# Side-chain swaps in a nanobody against CheW

The nanobody covered a patch of strands and loops on Oryzihumus CheW, a chemotaxis protein, where leucines and prolines lay beside aspartates and arginines. All structures and outcomes described here were computed, and none came from an experiment.

Target sequence: MNGTRQLSSFTVDDGLFGLDVEHVQEVIRTPRITPVPLAPPAVLGLANLRGQVVTVLDLRTRLGLEPRPGPGAVTVVVRHEGEVVGLVADAPGDVFEVDEDQQDPPPEALTGPPADLISGTCRLPDRLLLVLDVEQAVRVTAPA

Starting nanobody: EVQLVESGGGLVQAGGSLRLSCVASGITIKEDLMAWYRQPPGNERDWVATIYGWFTSYADSVKGRFTVSRDNAKNTLYLQMNSLEPEDTATYYCWDYLRRIWGQGTLVTVSS

Co-folded model of the target and the binder:
Amino acid sequence: MNGTRQLSSFTVDDGLFGLDVEHVQEVIRTPRITPVPLAPPAVLGLANLRGQVVTVLDLRTRLGLEPRPGPGAVTVVVRHEGEVVGLVADAPGDVFEVDEDQQDPPPEALTGPPADLISGTCRLPDRLLLVLDVEQAVRVTAPA
Amino acid sequence: EVQLVESGGGLVQAGGSLRLSCVASGITIKEDLMAWYRQPPGNERDWVATIYGWFTSYADSVKGRFTVSRDNAKNTLYLQMNSLEPEDTATYYCWDYLRRIWGQGTLVTVSS
């Protein structure tokens, strides 16, 4: 059990993504978001989470997917190196416990905006989970 | 039995187009990481294109000319190849990253 990696998962479109649970503070229904004028495209705005103002990013846009109306239904609240950022995704997934033999480096064939955010893959029994690079995923500005 | 079967290859003139298909049986490939590779005569397999969900990526040599797509209802992966060049001559294979299986390949020959 604790000799394995635990991943909190969520979906964007039909893709399954995950972050180490140690980086996930909570997964909540997407709160009311106050837009920020002139913010980068991936920034949906700000939300007040129990008195703390956090930046909320659209994970769909960070991954380079086509825009769609309205934010996704869930917000993954991520904590990394003293920063707290919300990542909006389409739906929550299960928590997966994975062994080292299920984990692979990012495929070299994965290029472009999604590749900038992916630190590895995990082979689950019936689908592939893409592991997000937490540092890249929480950046407020889109990569160049 | 789990199988990937490519089809749609053939002889085509430079500048022409082909659409390759990869039909999966015994598994459902919906939203899995799938890829097209090609093996030019006498060479190793090279990556061509990848699809995961609606995300796609392409080798530099085919960008703008090739398009990968997937039809989940037909359990089929496609590669649309336009503006074909003689250097695109190869046997094309589909690859299922989750299950690490190859198809048998379909030959594409582009004449000048």
């Amino acid at each position: 059990m604790n000799g394995t990696r635990q991943l909190s998962s969520f979906t964007v479109d039909d893709g399954l993504f995950g972050l180490d649970v140690e980086h996930v503070q909570e997964v909540i229904r997407t709160p009311r978001i106050t837009p920020v004028p002139l913010a980068p495209p991936a920034v949906l705005g700000l939300a007040n989470l129990r008195g703390q103002v956090v930046t909320v990013l659209d994970l769909r846009t960070r991954l380079g997917l086509e825009p769609r109306p309205g934010p996704g239904a869930v917000t993954v609240v991520v904590r990394h190196e003293g920063e707290v950022v919300g990542l909006v995704a389409d739906a929550p997934g299960d928590v997966f416990e994975v062994d080292e033999d299920q984990q692979d480096p990012p495929p070299e064939a994965l290029t472009g905006p999604p590749a900038d955010l992916i630190s590895g893959t995990c082979r689950l029994p019936d689908r592939l989970l893409l592991v997000l690079d937490v540092e890249q995923a929480v950046r407020v500005t889109a990569p160049a | 039995e789990v199988q990937l079967v490519e089809s749609g290859g053939g002889l085509v003139q430079a500048g022409g187009s082909l659409r390759l298909s990869c039909v999966a049986s015994g598994i459902t490939i919906k939203e899995d990481l799938m890829a097209w590779y090609r093996q030019p005569p006498g060479n190793e397999r090279d990556w061509v294109a990848t699809i995961y969900g609606w995300f796609t990526s392409y080798a530099d040599s085919v960008k703008g000319r090739f398009t990968v797509s997937r039809d989940n209802a037909k359990n089929t992966l496609y590669l649309q190849m336009n503006s074909l060049e003689p250097e695109d001559t190869a046997t094309y294979y589909c690859w299922d990253y989750l299950r690490r299986i190859w198809g048998q390949g379909t030959l594409v020959t582009v004449s000048s």

Residues are numbered sequentially along each chain, not by an antibody scheme. Each trial swapped binder residues in the best design so far, the incumbent, and was compared with it.

## Trial 1: W54->F, Y58->L, L98->F

In the binder's CDR2, W54 lay against target D13 and L65, and Y58 grazed T111. In CDR3, L98 met target R123, D126 and R127. The swaps were predicted to diminish binding. No reliable pose emerged to show which was responsible.

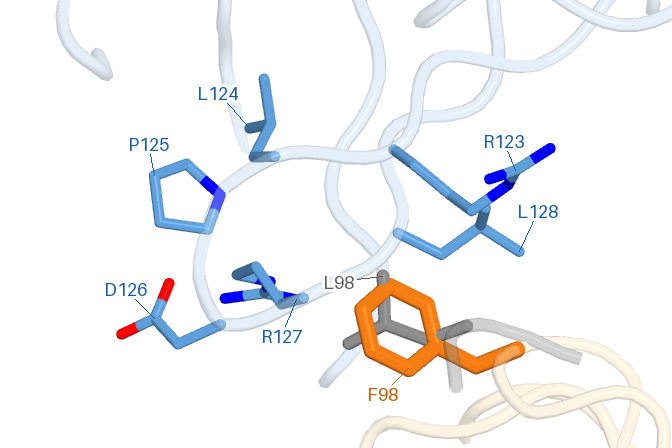
L98->F near target R123, D126 and R127, with the old side chain gray, the new orange and the target blue. Dashes in these pictures mark polar contacts in a single prediction; only those that persist from model to model count as bonds in the text.

## Trial 2: L33->R, Y52->F, R100->Y

Binder L33 touched target P107 and L128, Y52 hydrogen-bonded to the target backbone at L16 and L128, and R100 paired with target D104. The calculation strongly disfavored this set and gave no dependable pose. Placing a charge against nonpolar residues or removing tyrosine's hydroxyl may have contributed.

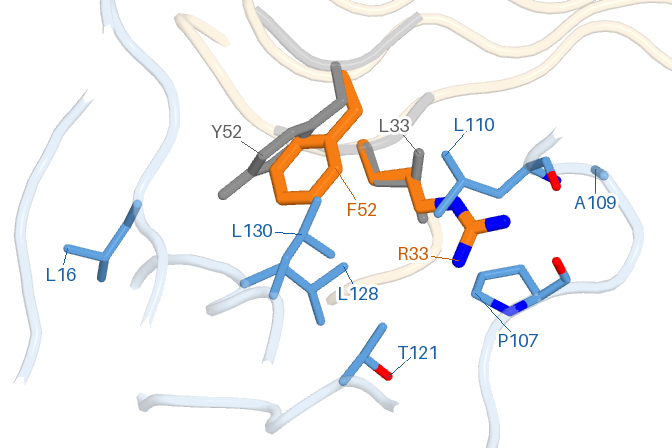
Y52->F and L33->R, overlaid on the earlier pose, near target L16, P107 and L128.

## Trial 3: D32->Q, G53->A, R100->K

Binder D32 and G53 had no steady partners, while R100 formed a salt bridge with target D104 near the like-charged R123. These swaps were predicted to boost binding, and all three entered the incumbent.

Q32 hydrogen-bonded to the backbone of target D126, A53 touched target D14, and K100 made no lasting contact. Binder K30 and R70 also engaged D14. Glutamine's longer reach and alanine's added methyl plausibly improved the fit.

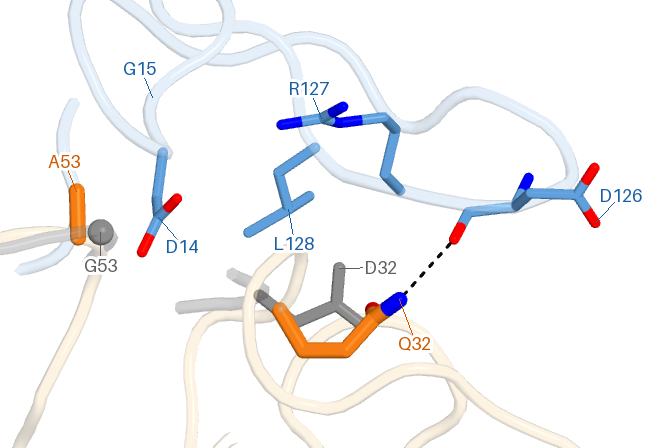
D32->Q and G53->A near target D14 and D126.

## Trial 4: A53->Q, W54->I, L98->E

Binder A53 rested on target D14, W54 on V12, D13, F17, L63 and L65, and L98 on R123 and D126 through L128. Predicted binding diminished sharply, with no trustworthy pose. Crowding at 53, loss of the ring at 54 and an acid near target D126 were all possible causes.

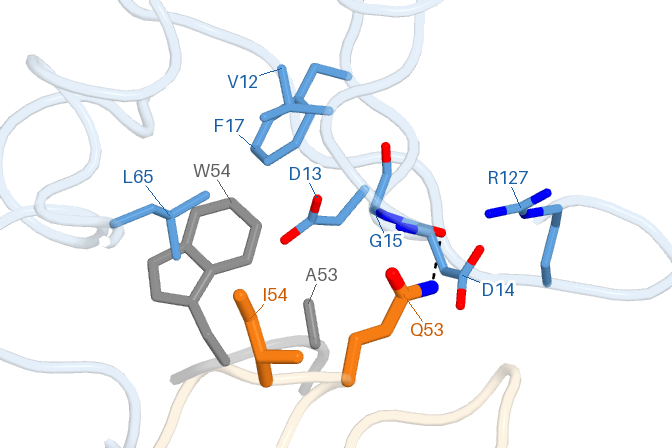
W54->I and A53->Q near target D14, F17 and L65.

## Trial 5: F55->V, R99->G

Binder F55 covered target L110 and P114, while R99 only brushed P125 and D126. The pair was disfavored by the calculation. V55 kept only P114, and G99 had no stable partner. Valine may have been too short for this nonpolar patch, or glycine may have loosened CDR3.

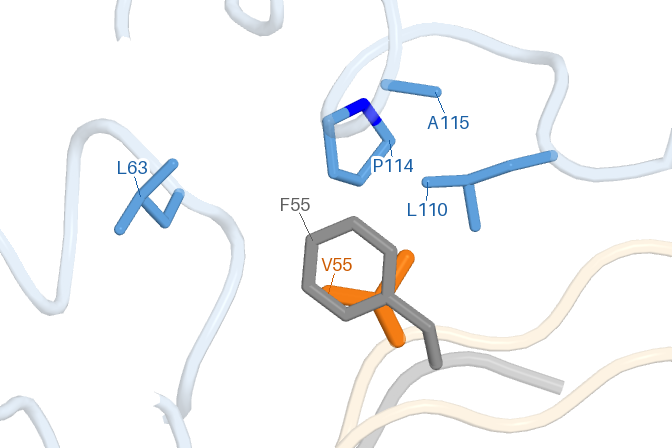
F55->V near target L110 and P114.

## Trial 6: Y52->A, Y97->H

Besides its backbone hydrogen bonds, binder Y52 touched target G15 and L130, while Y97 leaned on P107 and L128. The swaps were predicted to diminish binding greatly, and the nanobody could not be placed reliably. Alanine probably could not replace either the ring's packing or the hydroxyl's bonds.

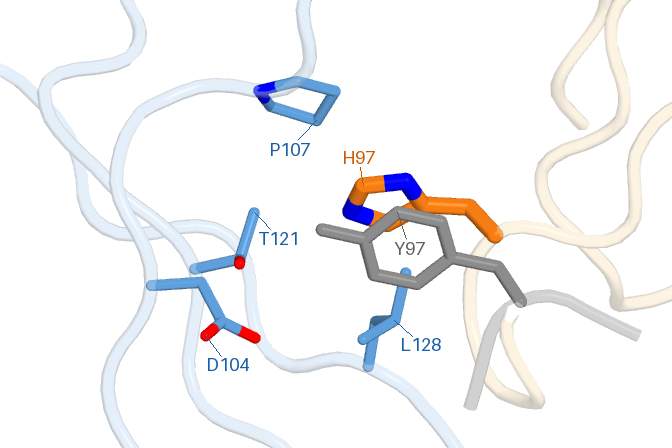
Y97->H near target P107 and L128.

## Trial 7: E31->P, L33->T, Y52->M

Binder E31 formed a salt bridge with target R127, L33 met P107 and L128, and Y52 bonded to the target backbone. The calculation disfavored the variant. All three new residues merely skimmed the target, suggesting lost packing and polar bonds that a new salt bridge from binder K100 to target D104 could not offset.

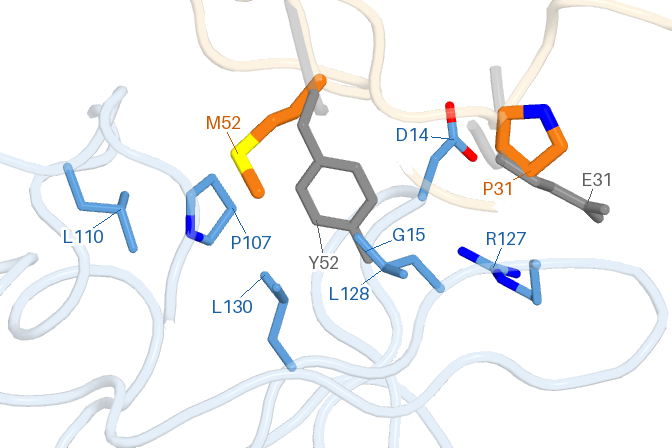
Y52->M and E31->P near target D14, P107 and R127.

## Trial 8: K30->L, F55->E

Binder K30 lay against target D14, and F55 against L110 and P114. This pair was heavily disfavored by the calculation, leaving no credible pose. Burying glutamate on a nonpolar patch was probably costly, and removing a positive charge beside D14 may have added to that.

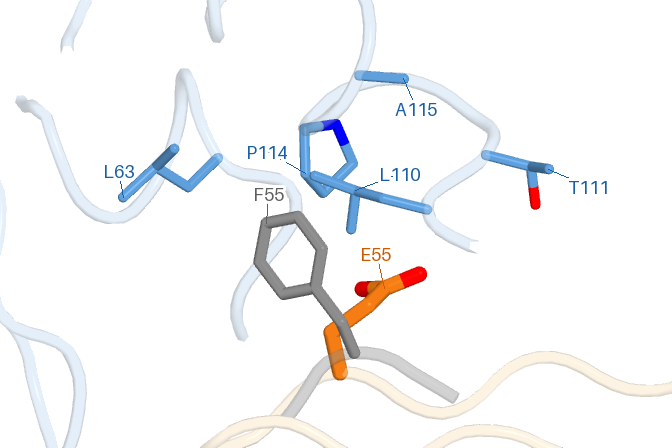
F55->E near target L110 and P114.

## Trial 9: E31->Y, K100->R

Binder E31 paired with target R127, whereas K100 lacked a regular partner. The calculation favored the swaps, and both joined the incumbent.

Y31 lay against R127 without the salt bridge. R100 regained its bridge to target D104, though still near R123, and binder K30 formed one with target D14. The ring's packing and these charge pairs may have outweighed the lost bridge.

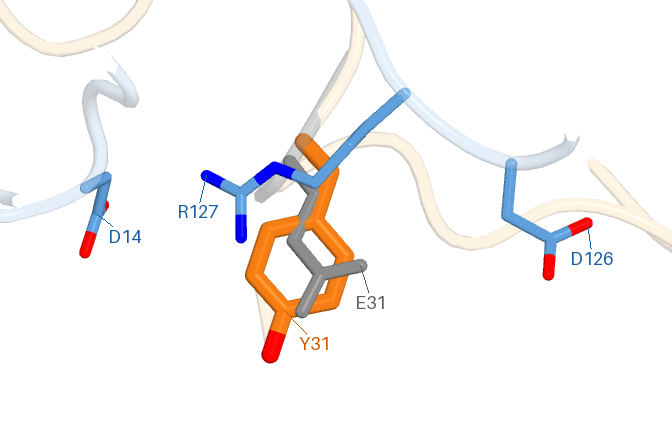
E31->Y near target D14, D126 and R127.

## Trial 10: A53->G, F55->L, Y97->D

Binder A53 touched target D14, F55 spanned F17, L63, L110 and P114, and Y97 met P107 and L128. Predicted binding was essentially unchanged, so the incumbent stayed. G53 lost its contact, L55 kept only P114, and D97 grazed L128. The contacts did not explain this tolerance.

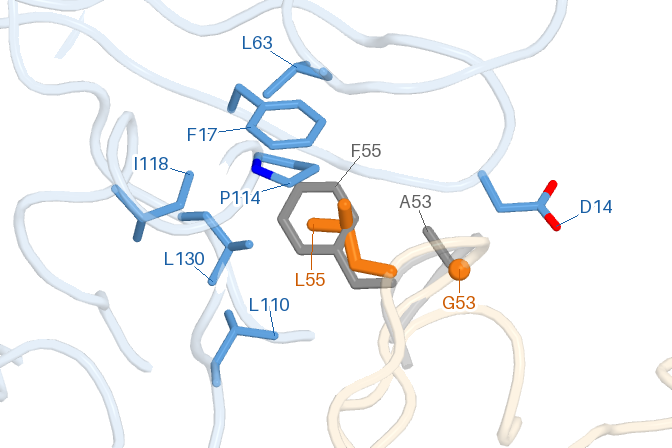
F55->L and A53->G near target D14, L110 and P114.

## Trial 11: Y31->M, W54->F, R99->H

Binder Y31 met target R127, and R99 paired with D126. W54 filled the target pocket of V12, D13, F17, L63 and L65, hydrogen-bonding to L63's backbone. The set was predicted to diminish binding. M31 retained R127, but F54 kept only D13 and L65, and H99 lost the salt bridge. Either loss could have mattered.

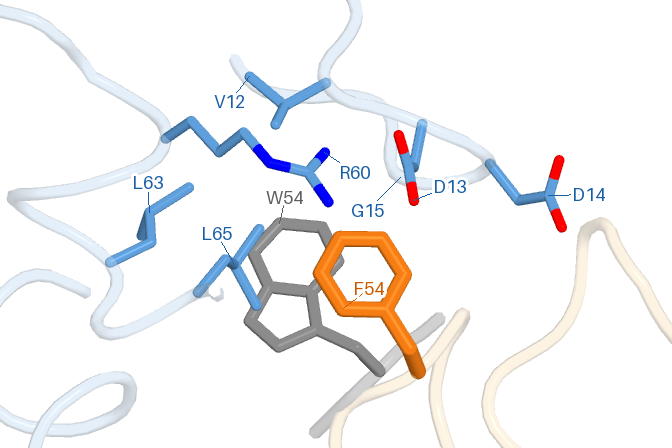
W54->F near target V12, D13, L63 and L65.

## Trial 12: W54->F, S57->L

Binder W54 occupied that same pocket, and S57 hydrogen-bonded to the target backbone at A109 and T111. The calculation strongly disfavored the pair. F54 still reached target F17, L63 and L65, while L57 touched L110 without either bond. Losing serine's hydroxyl was a plausible cause, though it was not tested alone.

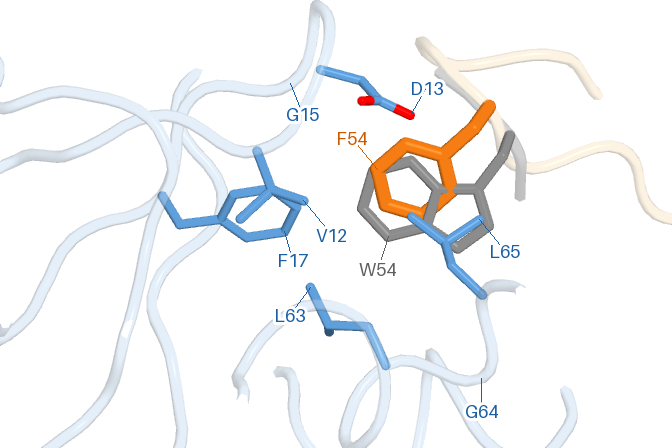
W54->F near target F17, L63 and L65.

## Trial 13: W54->F, F55->M

Binder W54 sat in its pocket, beside F55 on target F17, L63, L110 and P114. The swaps were predicted to boost binding, and both were carried into the incumbent.

F54 kept all five pocket contacts, though not the hydrogen bond. M55 met target F17, L110, P114 and L130, and binder Y31 gained a backbone-to-backbone hydrogen bond with target L128. Flexible methionine may have let the smaller ring settle, which would explain why F54 fared differently in other company.

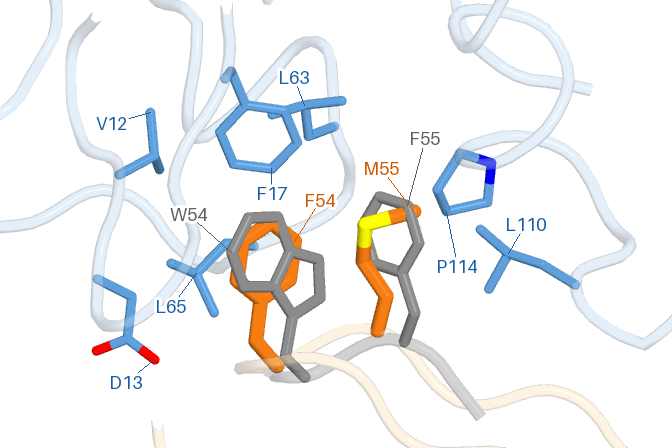
W54->F and F55->M near target F17, L63, L110 and P114.

## Trial 14: L33->F, Y52->F

Binder L33 touched target P107 and L128. Y52 lay against target G15, L128 and L130 and made its two backbone bonds. Predicted binding diminished steeply. F33 reached more target residues, but F52 lost both bonds, and binder F54 lost target V12 and F17. The missing hydroxyl or the added bulk may have shifted the interface.

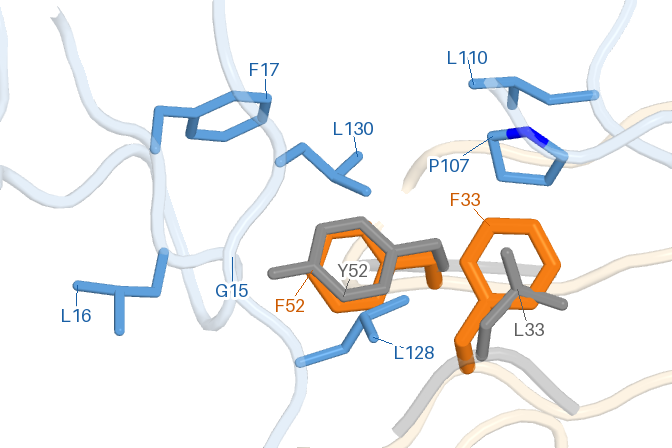
Y52->F and L33->F near target L16, P107 and L128.

## Trial 15: Y52->L, M55->Y

Binder Y52 bonded to target L16 and L128, and M55 covered F17, L110, P114 and L130. The variant was strongly disfavored by the calculation. L52 scarcely reached L130, Y55 kept only L110 and P114, and binder F54 lost part of its pocket. CDR2 seemed to sit less snugly.

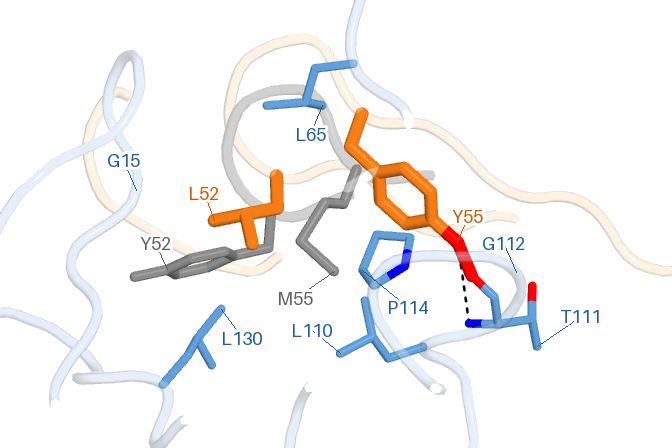
M55->Y and Y52->L near target L110, P114 and L130.

## Trial 16: Y31->N, A53->V

Binder Y31 engaged target R127 and L128, while A53 touched D14. The swaps were predicted to diminish binding greatly. N31 and V53 still met R127 and D14, but the backbone bond to L128 disappeared, and binder L33, Y52 and F54 each lost a partner. Branched valine may have displaced its neighbors, although the lost ring at 31 could also have mattered.

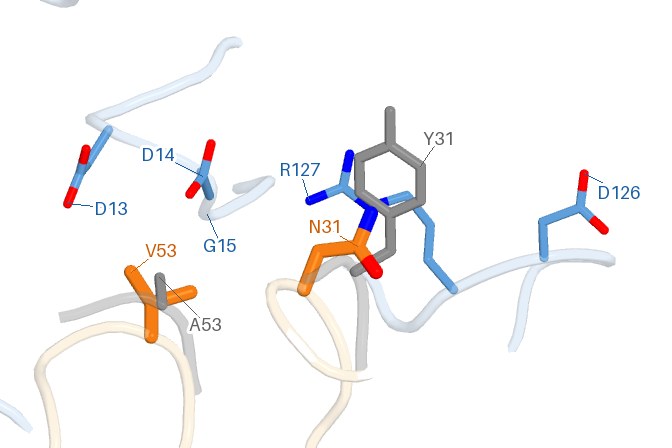
Y31->N and A53->V near target D14 and R127.

## The final design

The best design came from trial 13 and was predicted to bind far better than the start. It carried E31->Y, D32->Q, G53->A, W54->F and F55->M, with position 100 back at arginine.

Final nanobody: EVQLVESGGGLVQAGGSLRLSCVASGITIKYQLMAWYRQPPGNERDWVATIYAFMTSYADSVKGRFTVSRDNAKNTLYLQMNSLEPEDTATYYCWDYLRRIWGQGTLVTVSS

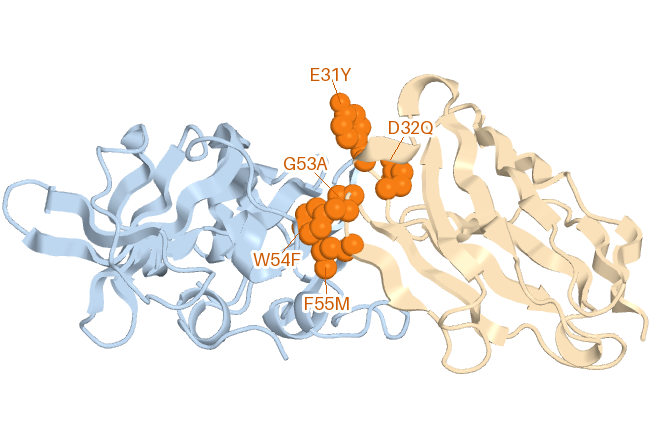
The final complex, with CheW pale blue, the nanobody pale orange and side chains differing from the start as orange spheres.

## What CheW wanted from a binder

Because swaps always came in groups, preferences at single positions remained inferences. The predictions favored tyrosine at binder position 52, bonded to the target backbone at L16 and L128; every variant lacking it fell behind. They also favored an aromatic ring at 54 and a nonpolar side chain at 55, best as phenylalanine with methionine, covering target F17, L63 and L110.

Around that core, they favored binder Y31 against target R127, Q32 and S57 as backbone hydrogen-bond partners, leucines at 33 and 98, and a small residue at 53. Positive residues at binder 30, 70 and 99 suited target D14 and D126. The predictions argued against charge at 33 or 55, bulk at 53, and removing the hydroxyl at 52 or 57.